The target is a bacterial DUF1273 domain-containing protein, or possibly one domain of it.

Target sequence: MSTCFFIGHREAPDSLLPKLSAEIERHITEYGVTEFVVGRYGRFDSLAAKCVKAAKKRHPGVTLTLLLSYHPYDRPTPTPPGFDGTFYPPGMETVPKRAAIVRANRYMVNHSDYLIAYAWHPASNARELVEYAQKRGKCRNIKITVLPSERKTL

Starting minibinder: QSYMEKALKFFKKALEIFEKNKDKGYKMSEEDFKKLEKEFGYDDEAEDFYLLLKFYLQEDDPEKMFKDYKKFYEELKEEFKRRQ

The predicted pose of the binder on its target:
Amino acid sequence: MSTCFFIGHREAPDSLLPKLSAEIERHITEYGVTEFVVGRYGRFDSLAAKCVKAAKKRHPGVTLTLLLSYHPYDRPTPTPPGFDGTFYPPGMETVPKRAAIVRANRYMVNHSDYLIAYAWHPASNARELVEYAQKRGKCRNIKITVLPSERKTL
Amino acid sequence: QSYMEKALKFFKKALEIFEKNKDKGYKMSEEDFKKLEKEFGYDDEAEDFYLLLKFYLQEDDPEKMFKDYKKFYEELKEEFKRRQ
Repeated sequence: MSTCFFIGHREAPDSLLPKLSAEIERHITEYGVTEFVVGRYGRFDSLAAKCVKAAKKRHPGVTLTLLLSYHPYDRPTPTPPGFDGTFYPPGMETVPKRAAIVRANRYMVNHSDYLIAYAWHPASNARELVEYAQKRGKCRNIKITVLPSERKTL
Repeated sequence: QSYMEKALKFFKKALEIFEKNKDKGYKMSEEDFKKLEKEFGYDDEAEDFYLLLKFYLQEDDPEKMFKDYKKFYEELKEEFKRRQ
């Protein structure tokens, strides 16, 4: 059983959909990914969820999980349509609310086998998290796939 | 005001918008989002509400989307009552 997480910019164009869908398909068919987890990265996370929902129609054994940064008793979040569940990481009880999103994302980087990222902007929060994952990947064998920006095709 | 009270207000307002837009396929326009943003702001709790709403809006079947959303809202109301 293998898990793939997503990290991306708050802004992301719909033109990413073909490349994102192709990478999700490759992660299922080539790498044997069975679980995809989406966090809170604005538009990229929304596109990722959309692509995984479509892929699940072709691959019934694949699941889509919503990452929760806040305890579900404190912030009730029923499973949204097309999702198979929610996940609240362990060890969050002492984390300040301001750091909850960052801590939940770092947990996923440390406990996922694959990461698909859209993080081309050098000073962005998404880029920092990808760089964190790259540093951890040397120790944890996480495989990172970075999607290109539109400006840098070819 | 507790998270649950704020959430109930937000999702009730969004439900009213869906009902108003029934004949338009339960769509939510940019102006509808701006109304929500004016009332609820951009703090951490509001960001959770906008995200969850957007996940419902990804459903291609508007009747299924609205049915699932209404069920979600009723469940949230029941949970709030249980906590009283």

Every structure and binding effect here comes from computation, not measurement. The binder's third helix lies across the target: Glu47 and Asp48 meet target arginines, while Phe55 rests against the target's Ala49, Leu66, Pro80 and Phe83. The first and fourth helices touch a proline-rich target loop. Each design is compared with the parent, the best design so far.

Problem: Is the D44N, F55K variant predicted to bind worse?

Solution: Yes, worse. No reliable pose emerges. Asn44 lacks the charge that paired with target Arg75, and Lys55 brings charge to a hydrophobic patch. Either could be responsible.

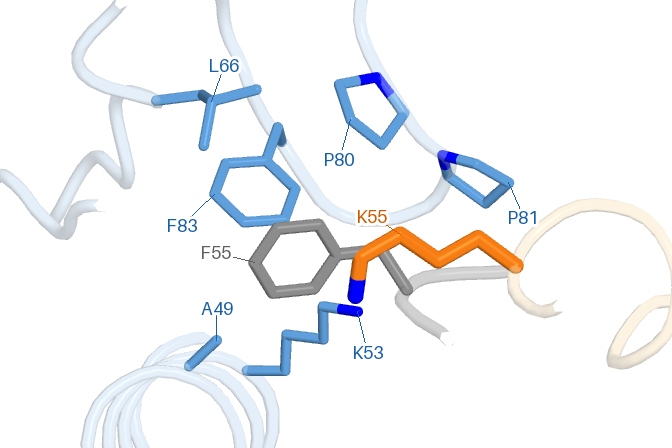
F55K near target Leu66, Pro80 and Phe83, with the old side chain gray, the new orange and target residues blue. Dashes in these pictures mark polar contacts in a single prediction; the discussion ignores those that don't recur across predictions.

Problem: Do E47K and L52M push predicted affinity up or down?

Solution: Up, by a lot, making this the parent. Met52 covers target Pro80 as leucine did, while Lys47 trades a salt bridge to target Arg10 for a like-charge contact, which hardly explains a gain. Elsewhere, a new bridge from binder Glu59 to target Lys53 may help.

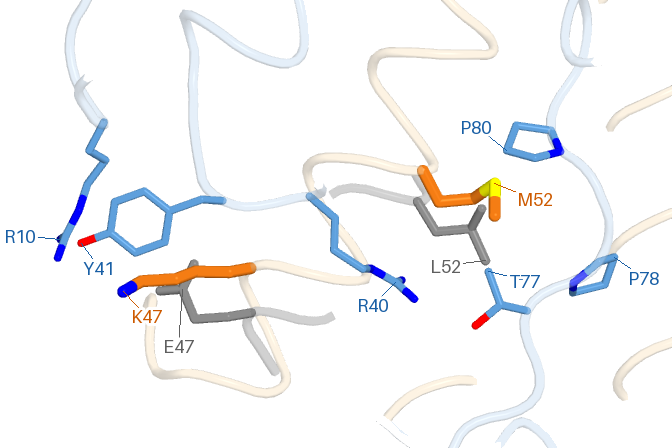
L52M and E47K near target Arg10 and Pro80.

Problem: Do D48E, K54F and R83K compromise predicted recognition?

Solution: No, it is about unchanged, and the parent stays. Glu48 keeps the bridges to target Arg40 and Arg75, Lys83 still hydrogen-bonds to the backbone of target Tyr73, and position 54 only grazes the target. Conserving charge at 48 and 83 probably preserves their roles.

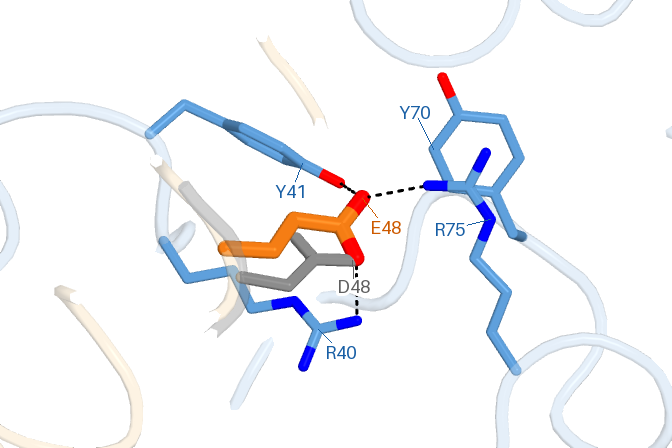
D48E near target Arg40, Tyr41 and Arg75.

Problem: What is the predicted effect of Y56V, D60Y and F72L on binding?

Solution: Negative, strongly, with no dependable pose. The aromatic rings that lay against target Pro81 and Pro78 are gone, as is the acid that paired with target Lys57.

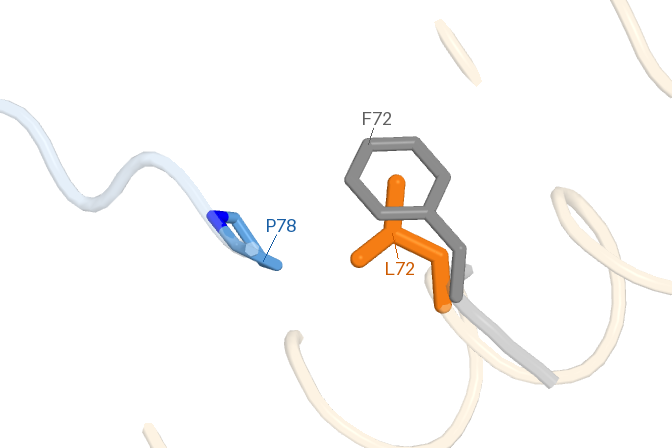
F72L near target Pro78, with the variant laid onto the earlier design's pose.

Problem: Are D44L, D48W and E59Q expected to favour binding or disfavour it?

Solution: They disfavour it heavily, leaving the binder's placement uncertain. All remove acids that met the target's Arg40, Arg75 or Lys53, suggesting that this basic surface needs complementary charge.

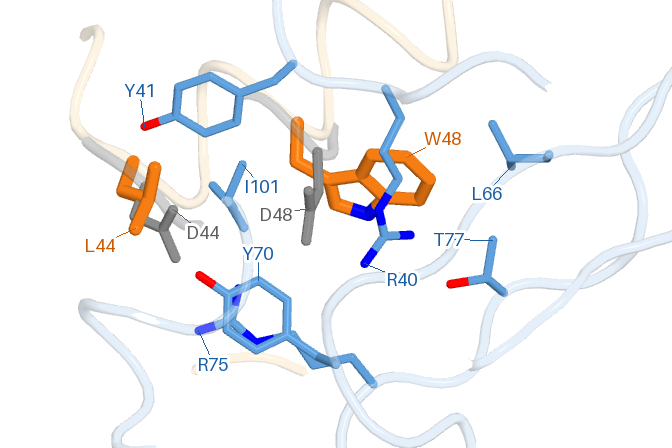
D48W and D44L near target Arg40, Tyr70 and Arg75.

Problem: Evaluate the effect of E30D, F33L and L51Q on predicted affinity.

Solution: Affinity increases, and this becomes the parent. Gln51 lies against target Arg40 as leucine did, but its amide adds a hydrogen bond to that residue's backbone. This is a plausible cause, though positions 30 and 33, away from the interface, could act indirectly.

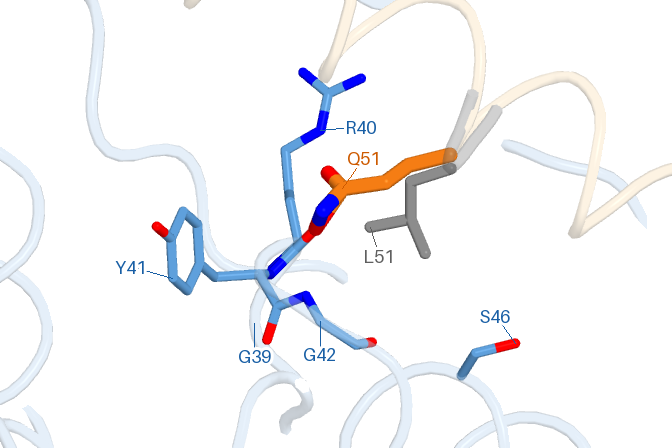
L51Q near target Arg40 and Ser46.

Problem: Is the E59M, F72Y, R83G variant predicted to bind worse?

Solution: Yes, far worse. Tyr72 keeps the contact with target Pro78. Met59 still touches target Pro81 but cannot pair with target Lys53, and Gly83 lets go of target Tyr73, so the lost polar interactions are the likelier cause.

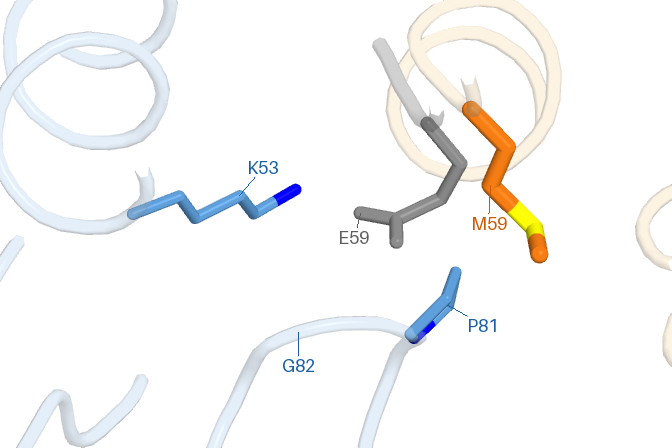
E59M near target Lys53 and Pro81.

Problem: Do Q51W and D60W move predicted affinity up or down?

Solution: Down, sharply. Trp51 abandons target Arg40, and Trp60 swaps a bridge to target Lys57 for packing against target Lys53 and Pro81. The binder shifts, perhaps to accommodate the bulk, and its Asp44 and Asp48 lose target Arg75.

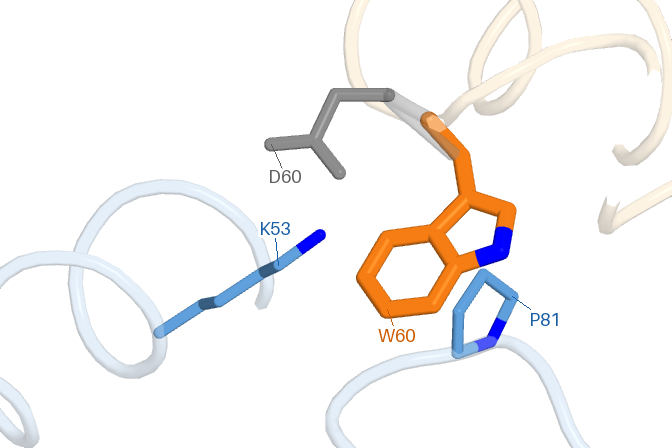
D60W near target Lys53 and Pro81, with the old binder laid onto the new pose.

Problem: Do M52L and F55Y compromise predicted recognition?

Solution: No, it holds about level, and the parent stays. Leu52 still covers target Pro80. Tyr55 keeps most of phenylalanine's hydrophobic contacts and hydrogen-bonds to the backbone of target Gly39, so either ring seems to fit.

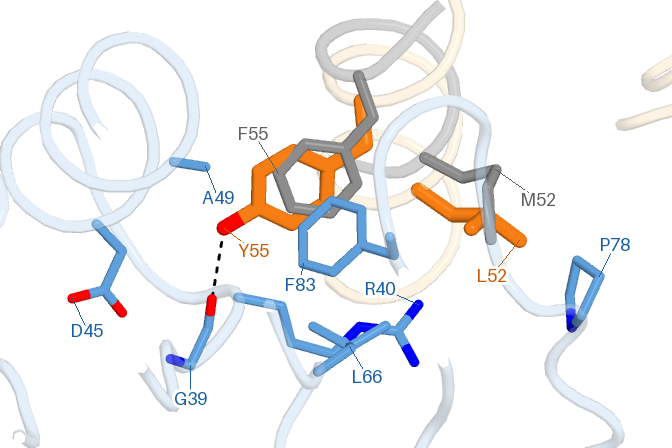
F55Y and M52L near target Gly39, Leu66 and Pro78.

Problem: How do A46S and K54E affect predicted binding?

Solution: Positively, and both carry forward into a new parent. Lys54 sat close to target Arg43, like charge against like, whereas Glu54 forms a salt bridge with it. The reversal probably explains the gain, since position 46 makes no lasting target contact.

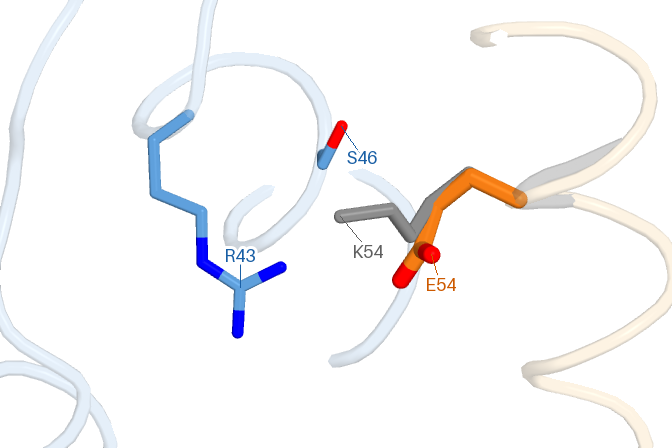
K54E near target Arg43 and Ser46.

Problem: Are Q51H and L76M expected to favour binding or disfavour it?

Solution: They disfavour it. Met76 touches target Pro78 as before. His51 stays against target Arg40 but loses the hydrogen bond that glutamine makes to target Ser46 in this parent, and binder Asp48 loses hydrogen bonds too. A rigid ring may suit this spot less than a flexible amide.

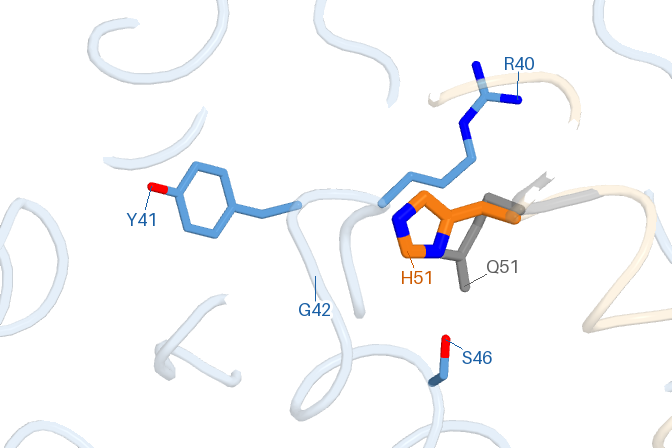
Q51H near target Arg40, Gly42 and Ser46.

Problem: Evaluate the effect of Y3F, D48A and D60L on predicted affinity.

Solution: Affinity drops steeply. Ala48 retains only its backbone hydrogen bond to target Arg40, giving up target Tyr41 and Arg75. Leu60 loses target Lys57, and Phe3 loses target Pro76. The missing acids probably matter most.

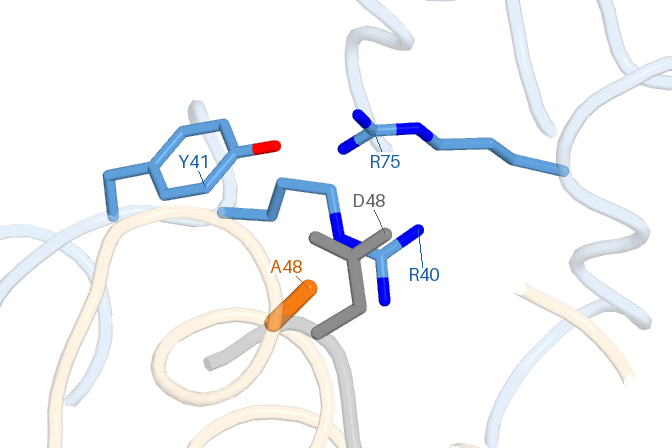
D48A near target Arg40, Tyr41 and Arg75.

Problem: Is the M52L, E75I variant predicted to bind worse?

Solution: Yes, worse. Leu52 keeps target Pro80, and Ile75 merely brushes target Pro78, so these contacts explain little. Binder Glu59 loses its bridge to target Lys53, but that also happened with M52L and F55Y, without a net cost.

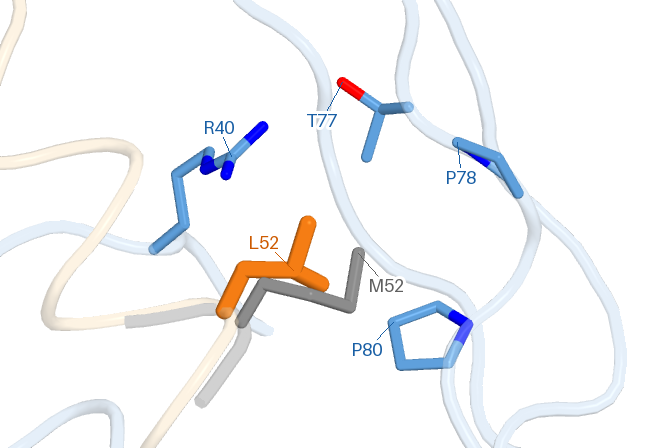
M52L near target Pro78 and Pro80.

Problem: Do K47Y, M52Y and R83D send predicted affinity up or down?

Solution: Well down. Tyr52 extends its contacts along the target's proline-rich loop, but Tyr47 leaves target Tyr41 for Arg10, and Asp83 releases target Tyr73. Extra contact at one position evidently does not ensure a better design.

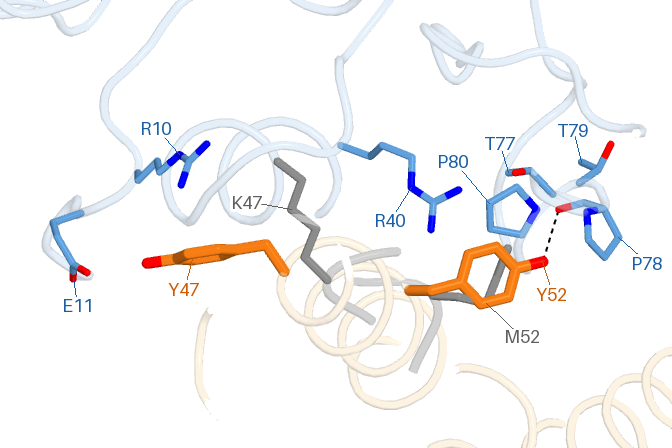
M52Y and K47Y near target Arg10, Pro78 and Pro80.

Problem: Do D48M and F55G compromise predicted recognition?

Solution: Yes, severely, and the model finds no convincing pose. The substitutions remove both the acid facing target Arg75 and the ring on the hydrophobic patch. Glycine may also destabilize the helix.

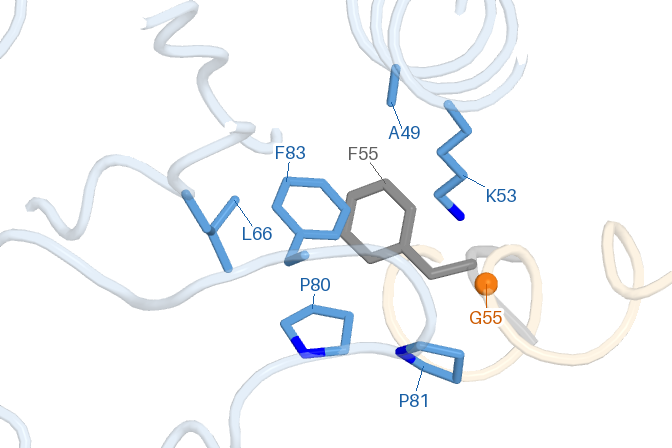
F55G near target Ala49, Leu66, Pro80 and Phe83.

Problem: What do Y56L, E59K and R83E do to predicted binding?

Solution: Harm, and a great deal of it. Leu56 still reaches target Pro81, but Lys59 leaves the interface, plausibly repelled by target Lys53, and Glu83 loses target Tyr73. Binder Phe55 also slips off target Pro80 and Pro81.

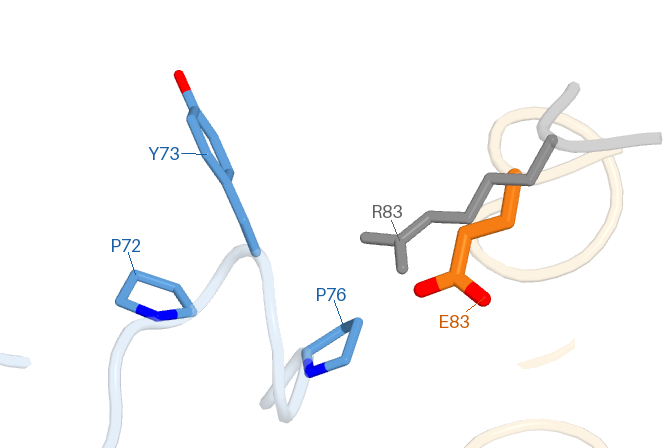
R83E near target Tyr73 and Pro76.

Problem: Are D48E and E59F expected to favour binding or disfavour it?

Solution: They disfavour it. Glu48 keeps aspartate's partners and adds a bridge to target Arg40, while Phe59 touches target Pro81 but cannot pair with target Lys53. Since an earlier design tolerated D48E, suspicion falls on E59F.

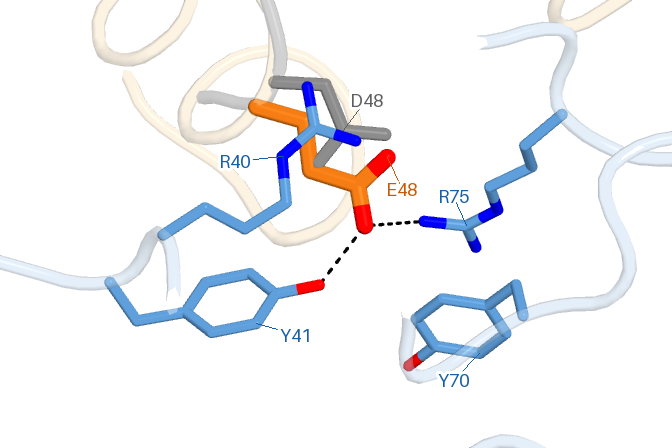
D48E near target Arg40, Tyr41 and Arg75.

The best design carries E30D, F33L, A46S, E47K, L51Q, L52M and K54E. It has a confidently modelled interface and is predicted to bind far better than the start.

Final sequence: QSYMEKALKFFKKALEIFEKNKDKGYKMSDEDLKKLEKEFGYDDESKDFYQMLEFYLQEDDPEKMFKDYKKFYEELKEEFKRRQ

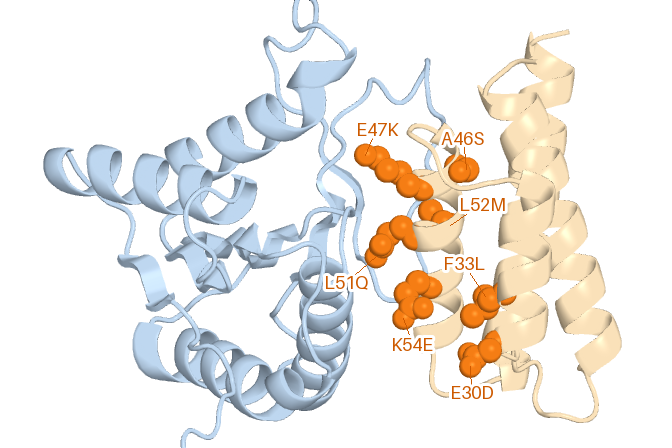
The final complex, with the target pale blue, the binder pale orange and side chains that differ from the start as orange spheres.

The predictions favour a hydrophobic centre bordered by acids, though substitutions came in groups, so each position's role is inferred. Binder position 55 wants phenylalanine or tyrosine against target Ala49, Leu66, Pro80 and Phe83. Methionine or perhaps leucine at 52, along with Tyr56 and Phe72, covers the target's prolines.

Acids are favoured at binder positions 44 and 48, facing target Arg75 and Arg40, and at 54, 59 and 60, facing target Arg43, Lys53 and Lys57. Position 47 is an exception, since lysine appears there in the best design. Glutamine suits 51, and a long basic side chain at 83 holds target Tyr73.

The predictions argue against neutralizing or reversing those acids, removing the ring at 55, putting a ring at 51, or placing glycine or an acid at 83.